The target is Ribonuclease P protein component 2.

Target sequence: MMDKIKTLPSSYREKKRYIIFKIISDEPVSFEELVKAVWRSSINLLGILGVAKTNLRVFPELYDAKKKIFVVRCLPKDVELIRLSVALITEINKKSVCIYSLGVAGTLKSVKTKYYL

Starting binder sequence: MSKEELIKFLKKEYNRFEDMNKQAKSSISASKARSGGEPGEALIEMFEAYKNQMRAAKKVIKILESL

The two are predicted to dock like this:
């Protein structure tokens, strides 16, 4: 392994942000329904190219239907845009929802420690 | 949708979040008066949820207005 690669400052690594959301709903929402709603709302707000530039990802393994929390990744510059696009979701498959962010973290480890124990 | 139309739409959404936040606050106050005790966790969460949504809308509106 090359020493130069090992010692490069963290500023050369792609930075990411992880937004933790909570779902308020009377009815259960499946991960598939949720992911479709998040992508649709984000495309409506930002456009297809805009969303592509955010590096948006929704993590199936971090969807907790009991706690009603999920995680979305994006670039640091896009956190507020993604936070809003999700807040604008009022209905998923005819089910009334209210979704808001609990916090933002720089690593999945921090997310899991703080919100998943 | 133009930038100006998007800003107008988001301001309308901000006002909706604010209205819901105020309704949740009023429901919390009414619950305290009736029961003489603590409001339900659901009402408190709704108040916090709408407050967070207001912040998100406000920040994005500011970004758009700076463009």
């Amino acid at each position: 392994m090359m020493d130069k690669i090992k010692t490069l400052p963290s500023s050369y690594r792609e930075k990411k942000r992880y937004i933790i959301f909570k779902i308020i709903s009377d009815e259960p929402v499946s991960f598939e329904e949720l992911v479709k709603a998040v992508w649709r709302s984000s495309i409506n707000l930002l456009g297809i190219l805009g969303v592509a530039k955010t590096n948006l990802r929704v993590f199936p393994e971090l969807y907790d239907a009991k706690k009603k929390i999920f995680v979305v990744r994006c670039l640091p510059k896009d956190v507020e845009l993604i936070r809003l696009s999700v807040a604008l979701i009022t209905e998923i498959n005819k089910k009334s929802v209210c979704i808001y962010s609990l916090g933002v973290a720089g690593t999945l480890k921090s997310v899991k420690t703080k919100y998943y124990l | 949708m133009s930038k100006e139309e998007l800003i107008k739409f988001l301001k309308k959404e901000y006002n909706r979040f604010e209205d819901m936040n105020k309704q949740a606050k009023s429901s919390i106050s009414a619950s305290k008066a009736r029961s003489g005790g603590e409001p339900g966790e659901a009402l408190i969460e709704m108040f916090e949820a709408y407050k967070n949504q207001m912040r998100a809308a406000k920040k994005v509106i500011k970004i758009l207005e700076s463009l």

All structures and binding effects here are computed predictions, not measurements.

## Step 1: Four larger side chains

What does F17Y/A49Q/N52Q/A57M do to the starting binder, the first parent sequence?

Result: Predicted affinity falls sharply, and the edits are dropped. In the parent sequence, Phe17 rests on target Ala87, Ala49 and Asn52 meet target Tyr100, and Ala57 grazes target Leu84. The variant cannot be placed reliably. Added bulk may crowd the interface, but no single edit can be blamed.

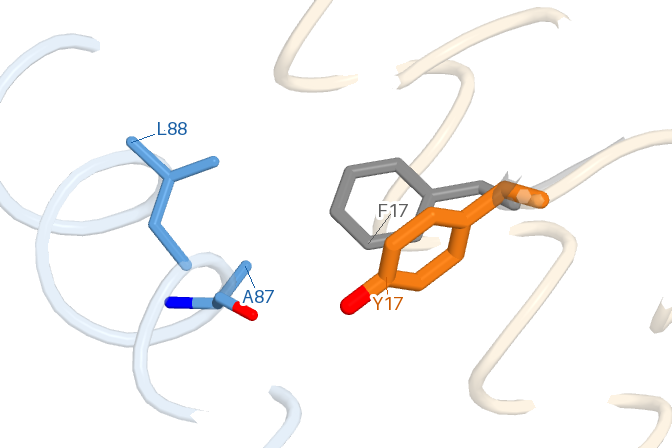
F17Y, overlaid on the parent pose near target Ala87 and Leu88, with the old side chain gray, the new one orange and target residues blue. Here and below, any dashes link polar atoms that lie close in one sampled model; some don't hold up in repeat predictions, and the text doesn't count them.

## Step 2: Small changes in helix 2

Does the binder tolerate the modest substitutions E45D/A49G/N52Q/Q53E?

Result: The variant underperforms badly in silico and is discarded, its binding mode uncertain. Binder Glu45 normally forms a salt bridge with target Lys22, while Gln53 hydrogen-bonds to the backbone of target Ile99. Aspartate has less reach than glutamate, and glutamate lacks glutamine's hydrogen-bond donor, so either link could suffer.

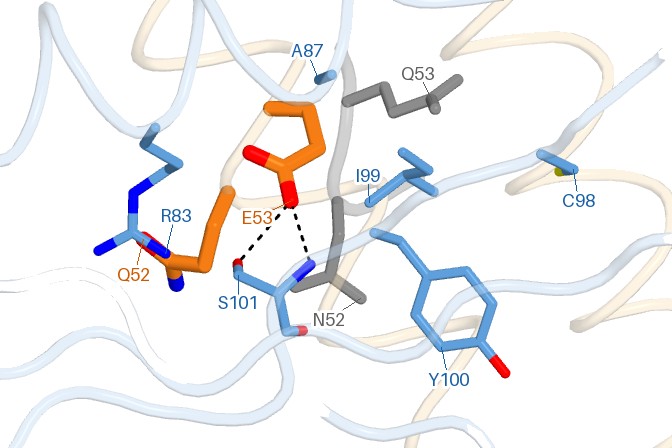
Q53E/N52Q beside target Arg83, Ala87 and Cys98 through Ser101.

## Step 3: Tyrosine at 57

What happens with A57Y alone?

Result: This edit is predicted to weaken binding greatly, so alanine stays. Binder Ala57, in helix 2, only brushes target Leu84, yet the tyrosine variant has no dependable placement. A light contact evidently need not mean there is room for a ring.

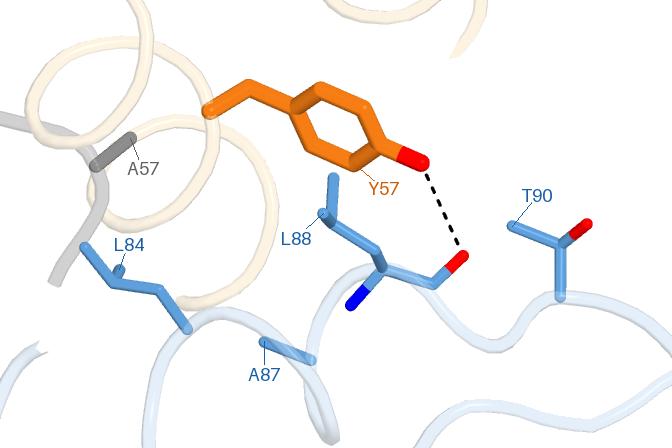
A57Y among target Leu84, Ala87, Leu88 and Thr90.

## Step 4: Proline and glycine together

How does Y50P/N52V/A57G/K59L fare?

Result: By the model, it is far less likely to bind, and it is set aside without a trustworthy structure. The edits remove the binder's Tyr50 ring from target Cys98 and the Lys59 charge that pairs with target Glu80. Proline and glycine may also destabilize helix 2, which carries most of the interface.

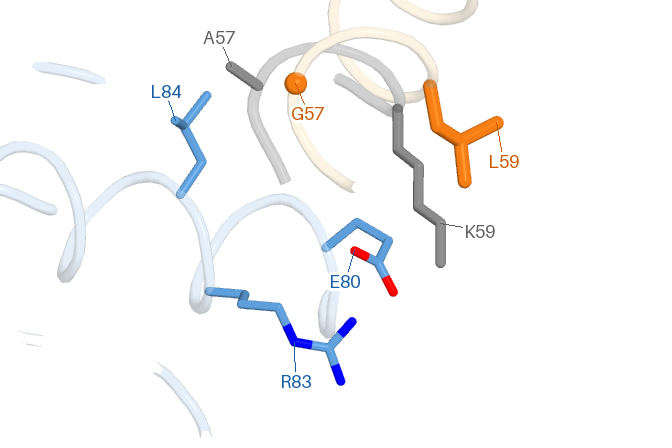
K59L/A57G, overlaid on the parent pose, with target Glu80, Arg83 and Leu84.

## Step 5: Redistributing bulk

What follows from F17A/N52A/A56V/K59H?

Result: Predicted affinity falls steeply, and the parent sequence stands. Binder Ala56 nestles against target Arg83 and Leu84, where a branched valine might not fit. Trimming binder Phe17 and Asn52 could also cost contact with target Ala87 and Tyr100, though the new interface is too uncertain to tell.

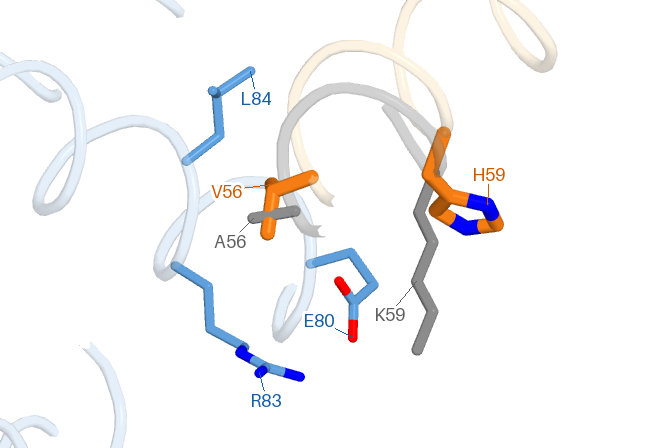
A56V/K59H facing target Glu80, Arg83 and Leu84.

## Step 6: Hydrophobics for glutamates

How does the more hydrophobic F9Y/E13F/E45V/V60I compare?

Result: It underperforms by a wide margin in silico and is not kept. Originally, binder Glu13 lies against target Leu88, which Phe9 skims, and Val60 fits against target Glu80, Leu81 and Leu84. No clear arrangement emerges for the variant, but valine cannot supply the salt bridge or side-chain hydrogen bond of binder Glu45.

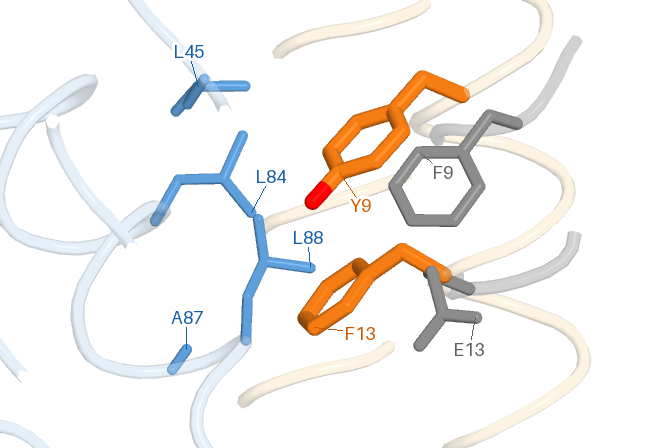
E13F/F9Y near target Leu45, Leu84, Ala87 and Leu88.

## Step 7: A more nonpolar helix 2

Which way does E45L/Y50M/N52Q/A57W move the prediction?

Result: Predicted affinity falls a long way, so nothing carries forward. The model cannot settle on a complex. Leucine removes the binder's charge opposite target Lys22, and tryptophan puts an even larger ring where tyrosine alone fares poorly; both are plausible contributors.

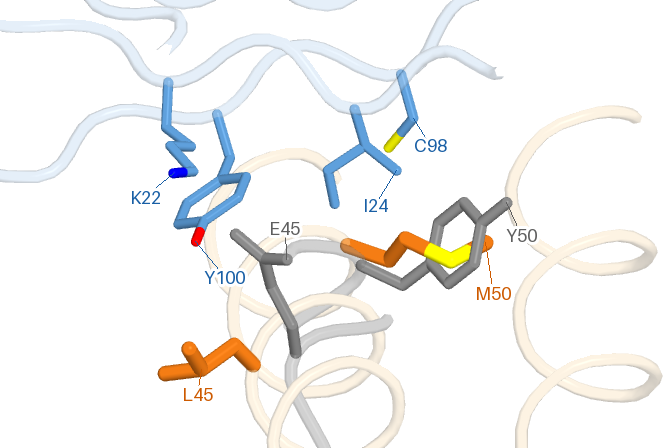
E45L/Y50M with target Lys22, Ile24, Cys98 and Tyr100.

## Step 8: Two edits per helix

What is the effect of L6Y/F9Y/Q53L/A57V?

Result: The set is predicted to weaken binding severely and is rejected. Binder Leu6 and Phe9 make only glancing contact with target Leu45 and Leu88, respectively. The new contacts are unresolved, but leucine at binder position 53 has no amide to bond with the target's Ile99 backbone.

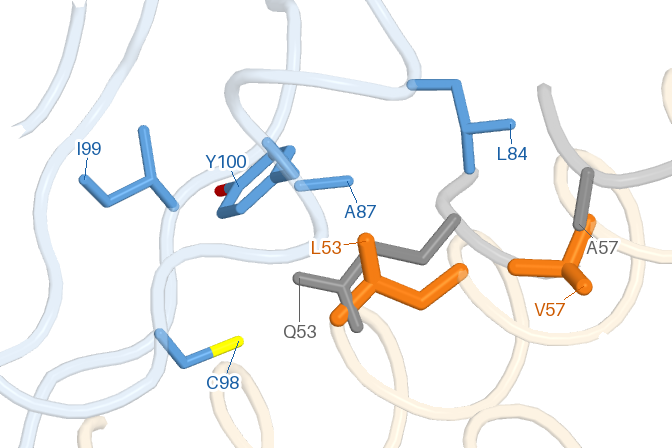
Q53L/A57V near target Leu84, Ala87 and Cys98 through Tyr100.

## Step 9: A pair of arginines

How does the binder respond to L6F/E45M/Q53R/A57R?

Result: It becomes much less likely to bind, by the model, and the edits are abandoned. Long, charged arginines replace binder Gln53 and Ala57 near the target's nonpolar Ala87 and Leu84, while target Lys22 loses its acidic partner. With no reliable structure, these mismatches remain possible explanations.

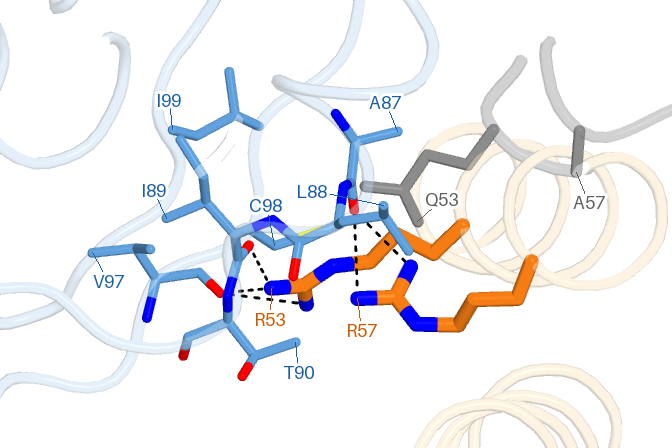
Q53R/A57R beside target Ala87 through Thr90 and Val97 through Ile99.

## Step 10: Valine at 13

What does the single edit E13V do?

Result: Predicted affinity falls sharply, so Glu13 remains. This helix 1 residue leans on target Leu88, which might seem to invite a hydrophobic replacement, yet the variant finds no convincing position. Valine may lack glutamate's reach, and it is less comfortable in a helix.

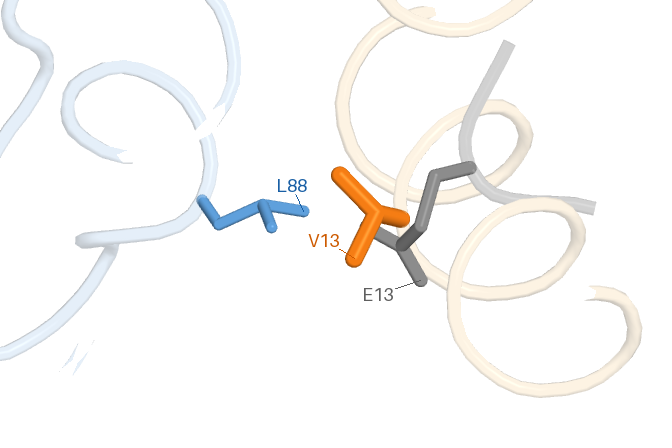
E13V next to target Leu88.

## Step 11: Charges and a glycine

Where does L6R/E45D/A56K/A57G leave the design?

Result: It underperforms heavily in silico, and the parent sequence is retained. Lysine at binder position 56 would bring bulk and positive charge toward target Arg83, and the shorter Asp45 may struggle to reach target Lys22. The modelled complex is too doubtful to confirm either idea.

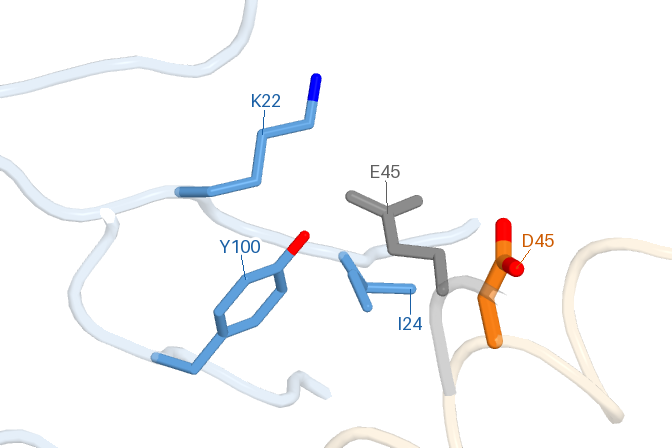
E45D with target Lys22, Ile24 and Tyr100.

## Step 12: Proline at 45

What comes of E45P by itself?

Result: It is predicted to weaken binding drastically and is dropped. Besides pairing with target Lys22, binder Glu45 lies against target Ile24 and Tyr100 and hydrogen-bonds to the latter. Proline cannot make those polar links and may distort helix 2. Without a dependable pose, the two effects cannot be separated.

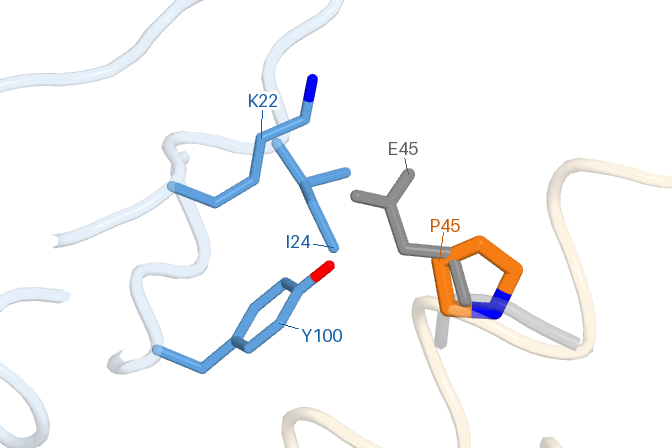
E45P opposite target Lys22, Ile24 and Tyr100.

## Step 13: Proline at 13

How does helix 1 take the same substitution, E13P?

Result: Binding becomes far less likely, by the model, and glutamate is kept. The variant's placement is unclear. Proline shortens the side chain facing target Leu88 and removes a backbone hydrogen-bond donor; taken with E13V, this suggests a preference for a long, flexible, helix-friendly residue.

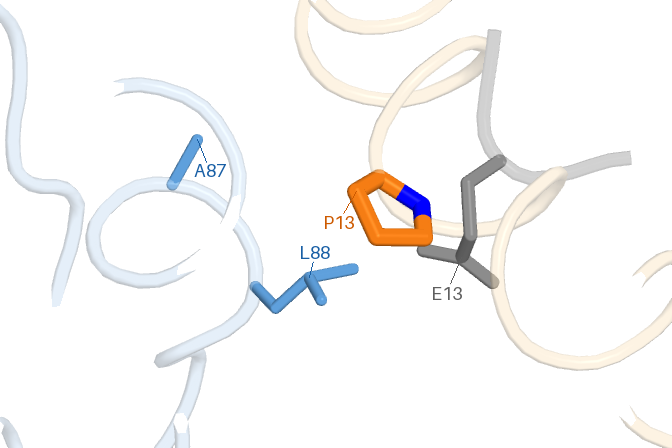
E13P near target Ala87 and Leu88.

## Step 14: Aspartate at 52

What happens when N52D turns an amide into an acid?

Result: Predicted affinity rises, and this variant becomes the parent sequence. Binder Asp52 keeps asparagine's contact with target Tyr100 and now also meets target Ser101, hydrogen-bonding to both its backbone and its side chain. Aspartate is nearly the same size as asparagine but a stronger hydrogen-bond acceptor, which probably suits these donors. Elsewhere, binder Arg55 now sits near the similarly charged target Arg83.

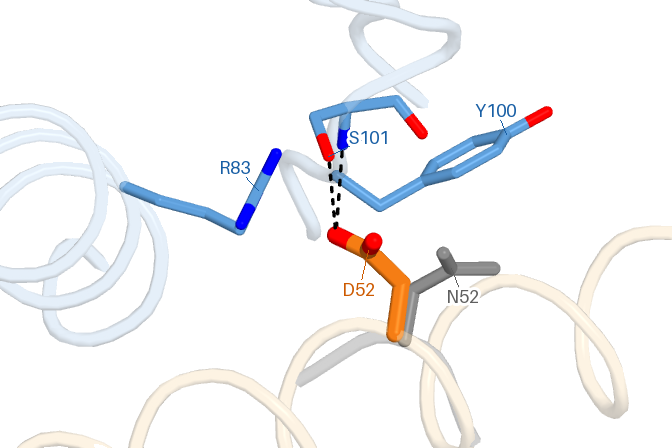
N52D with target Arg83, Tyr100 and Ser101.

## Step 15: Leucine at 46

Does M46L make a difference to the new parent sequence?

Result: Predicted affinity is essentially unchanged, and Met46 stays. Both methionine and leucine at this helix 2 position rest against target Ile24, suggesting that either medium-sized hydrophobic side chain can serve.

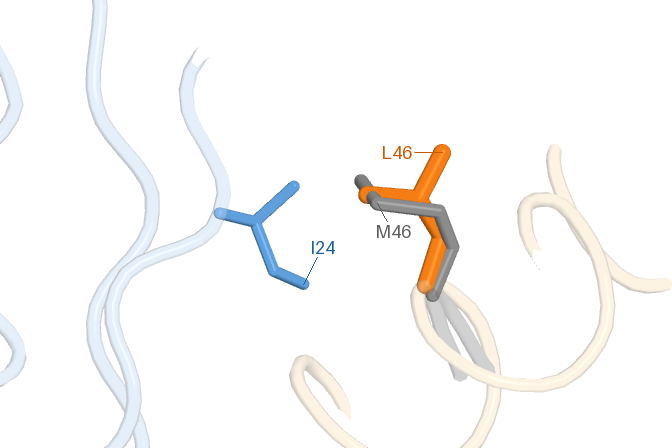
M46L beside target Ile24.

## Step 16: Glycine at 59

What does removing a side chain with K59G do?

Result: The edit is predicted to weaken binding and is not adopted. Binder Lys59 lies along target Glu80 and forms a salt bridge with it, whereas glycine hardly reaches it. A positive charge near target Arg83 disappears, and binder Asp52 gains a backbone hydrogen bond to that arginine, but these apparently do not compensate.

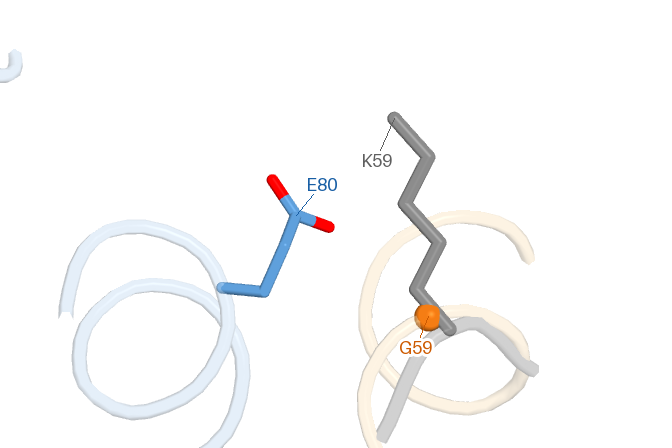
K59G next to target Glu80.

## Step 17: Shifting the net charge

How does N15D/Q23A/L43H/R55D fare?

Result: It outperforms the parent sequence in silico, and all four edits carry forward. Binder Asp55 forms a salt bridge with target Arg83, replacing an encounter between two positive charges. Binder positions 15, 23 and 43 have no lasting target contact before or after, so R55D is the likeliest contributor, although it is not tested alone.

Binder Met46 also gains contact with target Cys98, and Asp52 gains a backbone hydrogen bond to target Arg83. There are apparent costs: binder Asp55 lies near the negative target Glu80, which loses its salt bridge with binder Lys59.

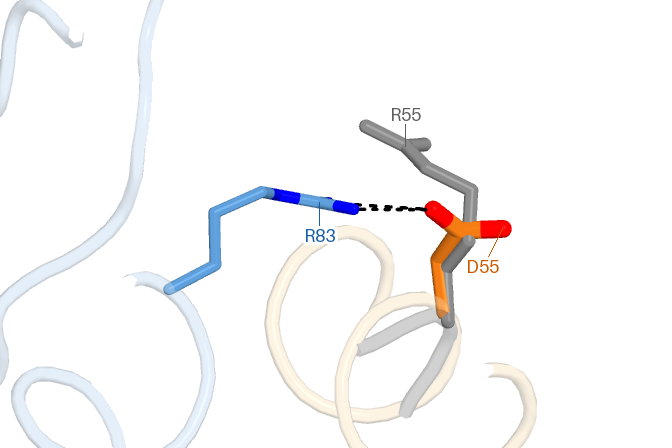
R55D facing target Arg83.

## Step 18: Size and charge together

What does E13S/A49F/A57E/K59R do on this background?

Result: Predicted affinity falls steeply, and the edits are discarded. No credible binding geometry emerges. Phenylalanine may be too large where binder Ala49 meets target Tyr100, Glu57 would put a charge near target Leu84, and Ser13 offers less surface to target Leu88.

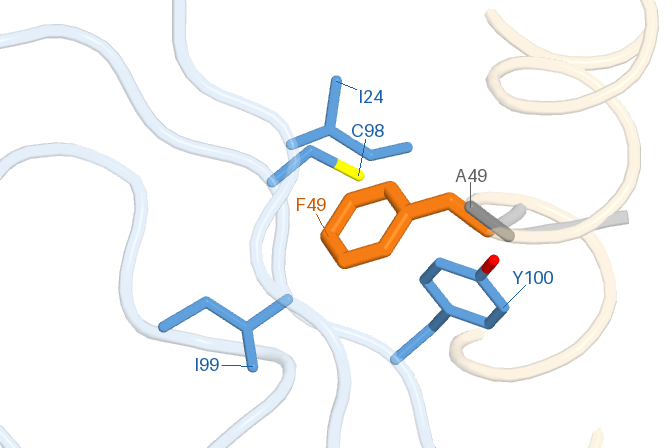
A49F, overlaid on the parent pose, with target Ile24 and Cys98 through Tyr100.

## Step 19: Glycine at 59 revisited

Does K59G behave differently now that the binder carries Asp55?

Result: It again underperforms in silico, so Lys59 stays. This parent sequence already lacks the salt bridge to target Glu80, but its lysine still lies against that residue, which glycine only grazes. Lost packing, or glycine's tendency to loosen a helix, could explain both K59G outcomes better than charge alone.

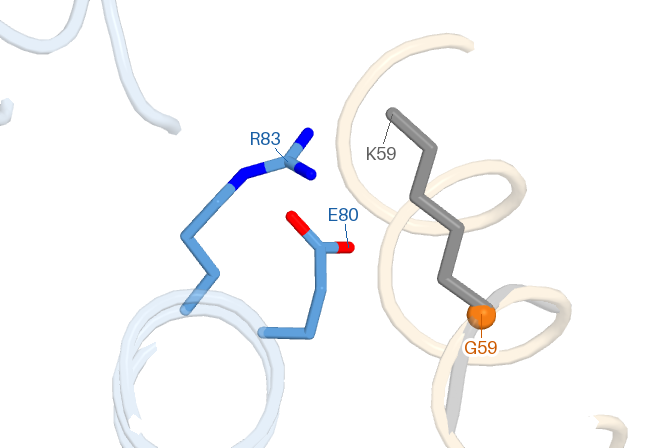
K59G with target Glu80 and Arg83.

## What this target wants

The best design carries N15D/Q23A/L43H/N52D/R55D. It far outperforms the starting binder in silico, and its interface is predicted with confidence.

Final binder sequence: MSKEELIKFLKKEYDRFEDMNKAAKSSISASKARSGGEPGEAHIEMFEAYKDQMDAAKKVIKILESL

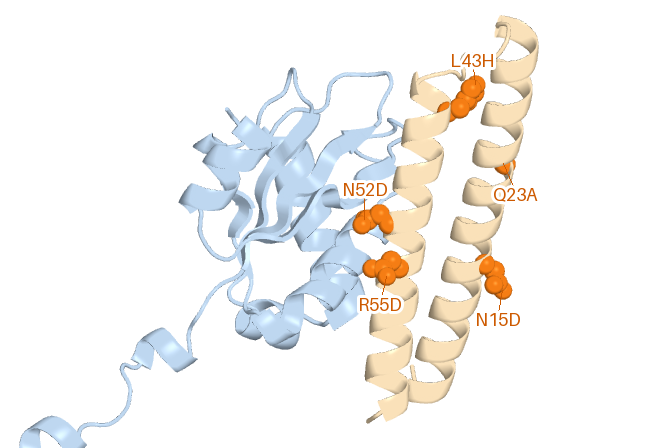
The final complex, with the target pale blue, the binder pale orange and side chains that differ from the start as orange spheres.

The predictions favor a binder whose second helix supplies well-placed polar groups. Glu45 pairs with target Lys22 and bonds to target Tyr100, while Gln53 offers an amide to the target's Ile99 backbone. Short acidic side chains suit binder positions 52 and 55: in the final model both form salt bridges with target Arg83, and Asp52 also hydrogen-bonds to target Ser101. Only N52D shows its predicted benefit in isolation.

Around these, the favored design keeps hydrophobic Leu10, Phe17 and Val60 against the target helix bearing Leu84 and Ala87, with Met46 and Tyr50 covering target Ile24 and Cys98. Leucine does about as well at binder position 46. Alanines at 49, 56 and 57 probably let the surfaces approach closely, while the long Glu13 and Lys59 reach target Leu88 and Glu80.

The predictions argue most directly against tyrosine at binder position 57, valine or proline at 13, proline at 45 and glycine at 59. Enlarging Ala49 or Ala56, replacing Gln53 and adding positive charge near target Arg83 also look unfavorable, though that evidence comes only from combined edits.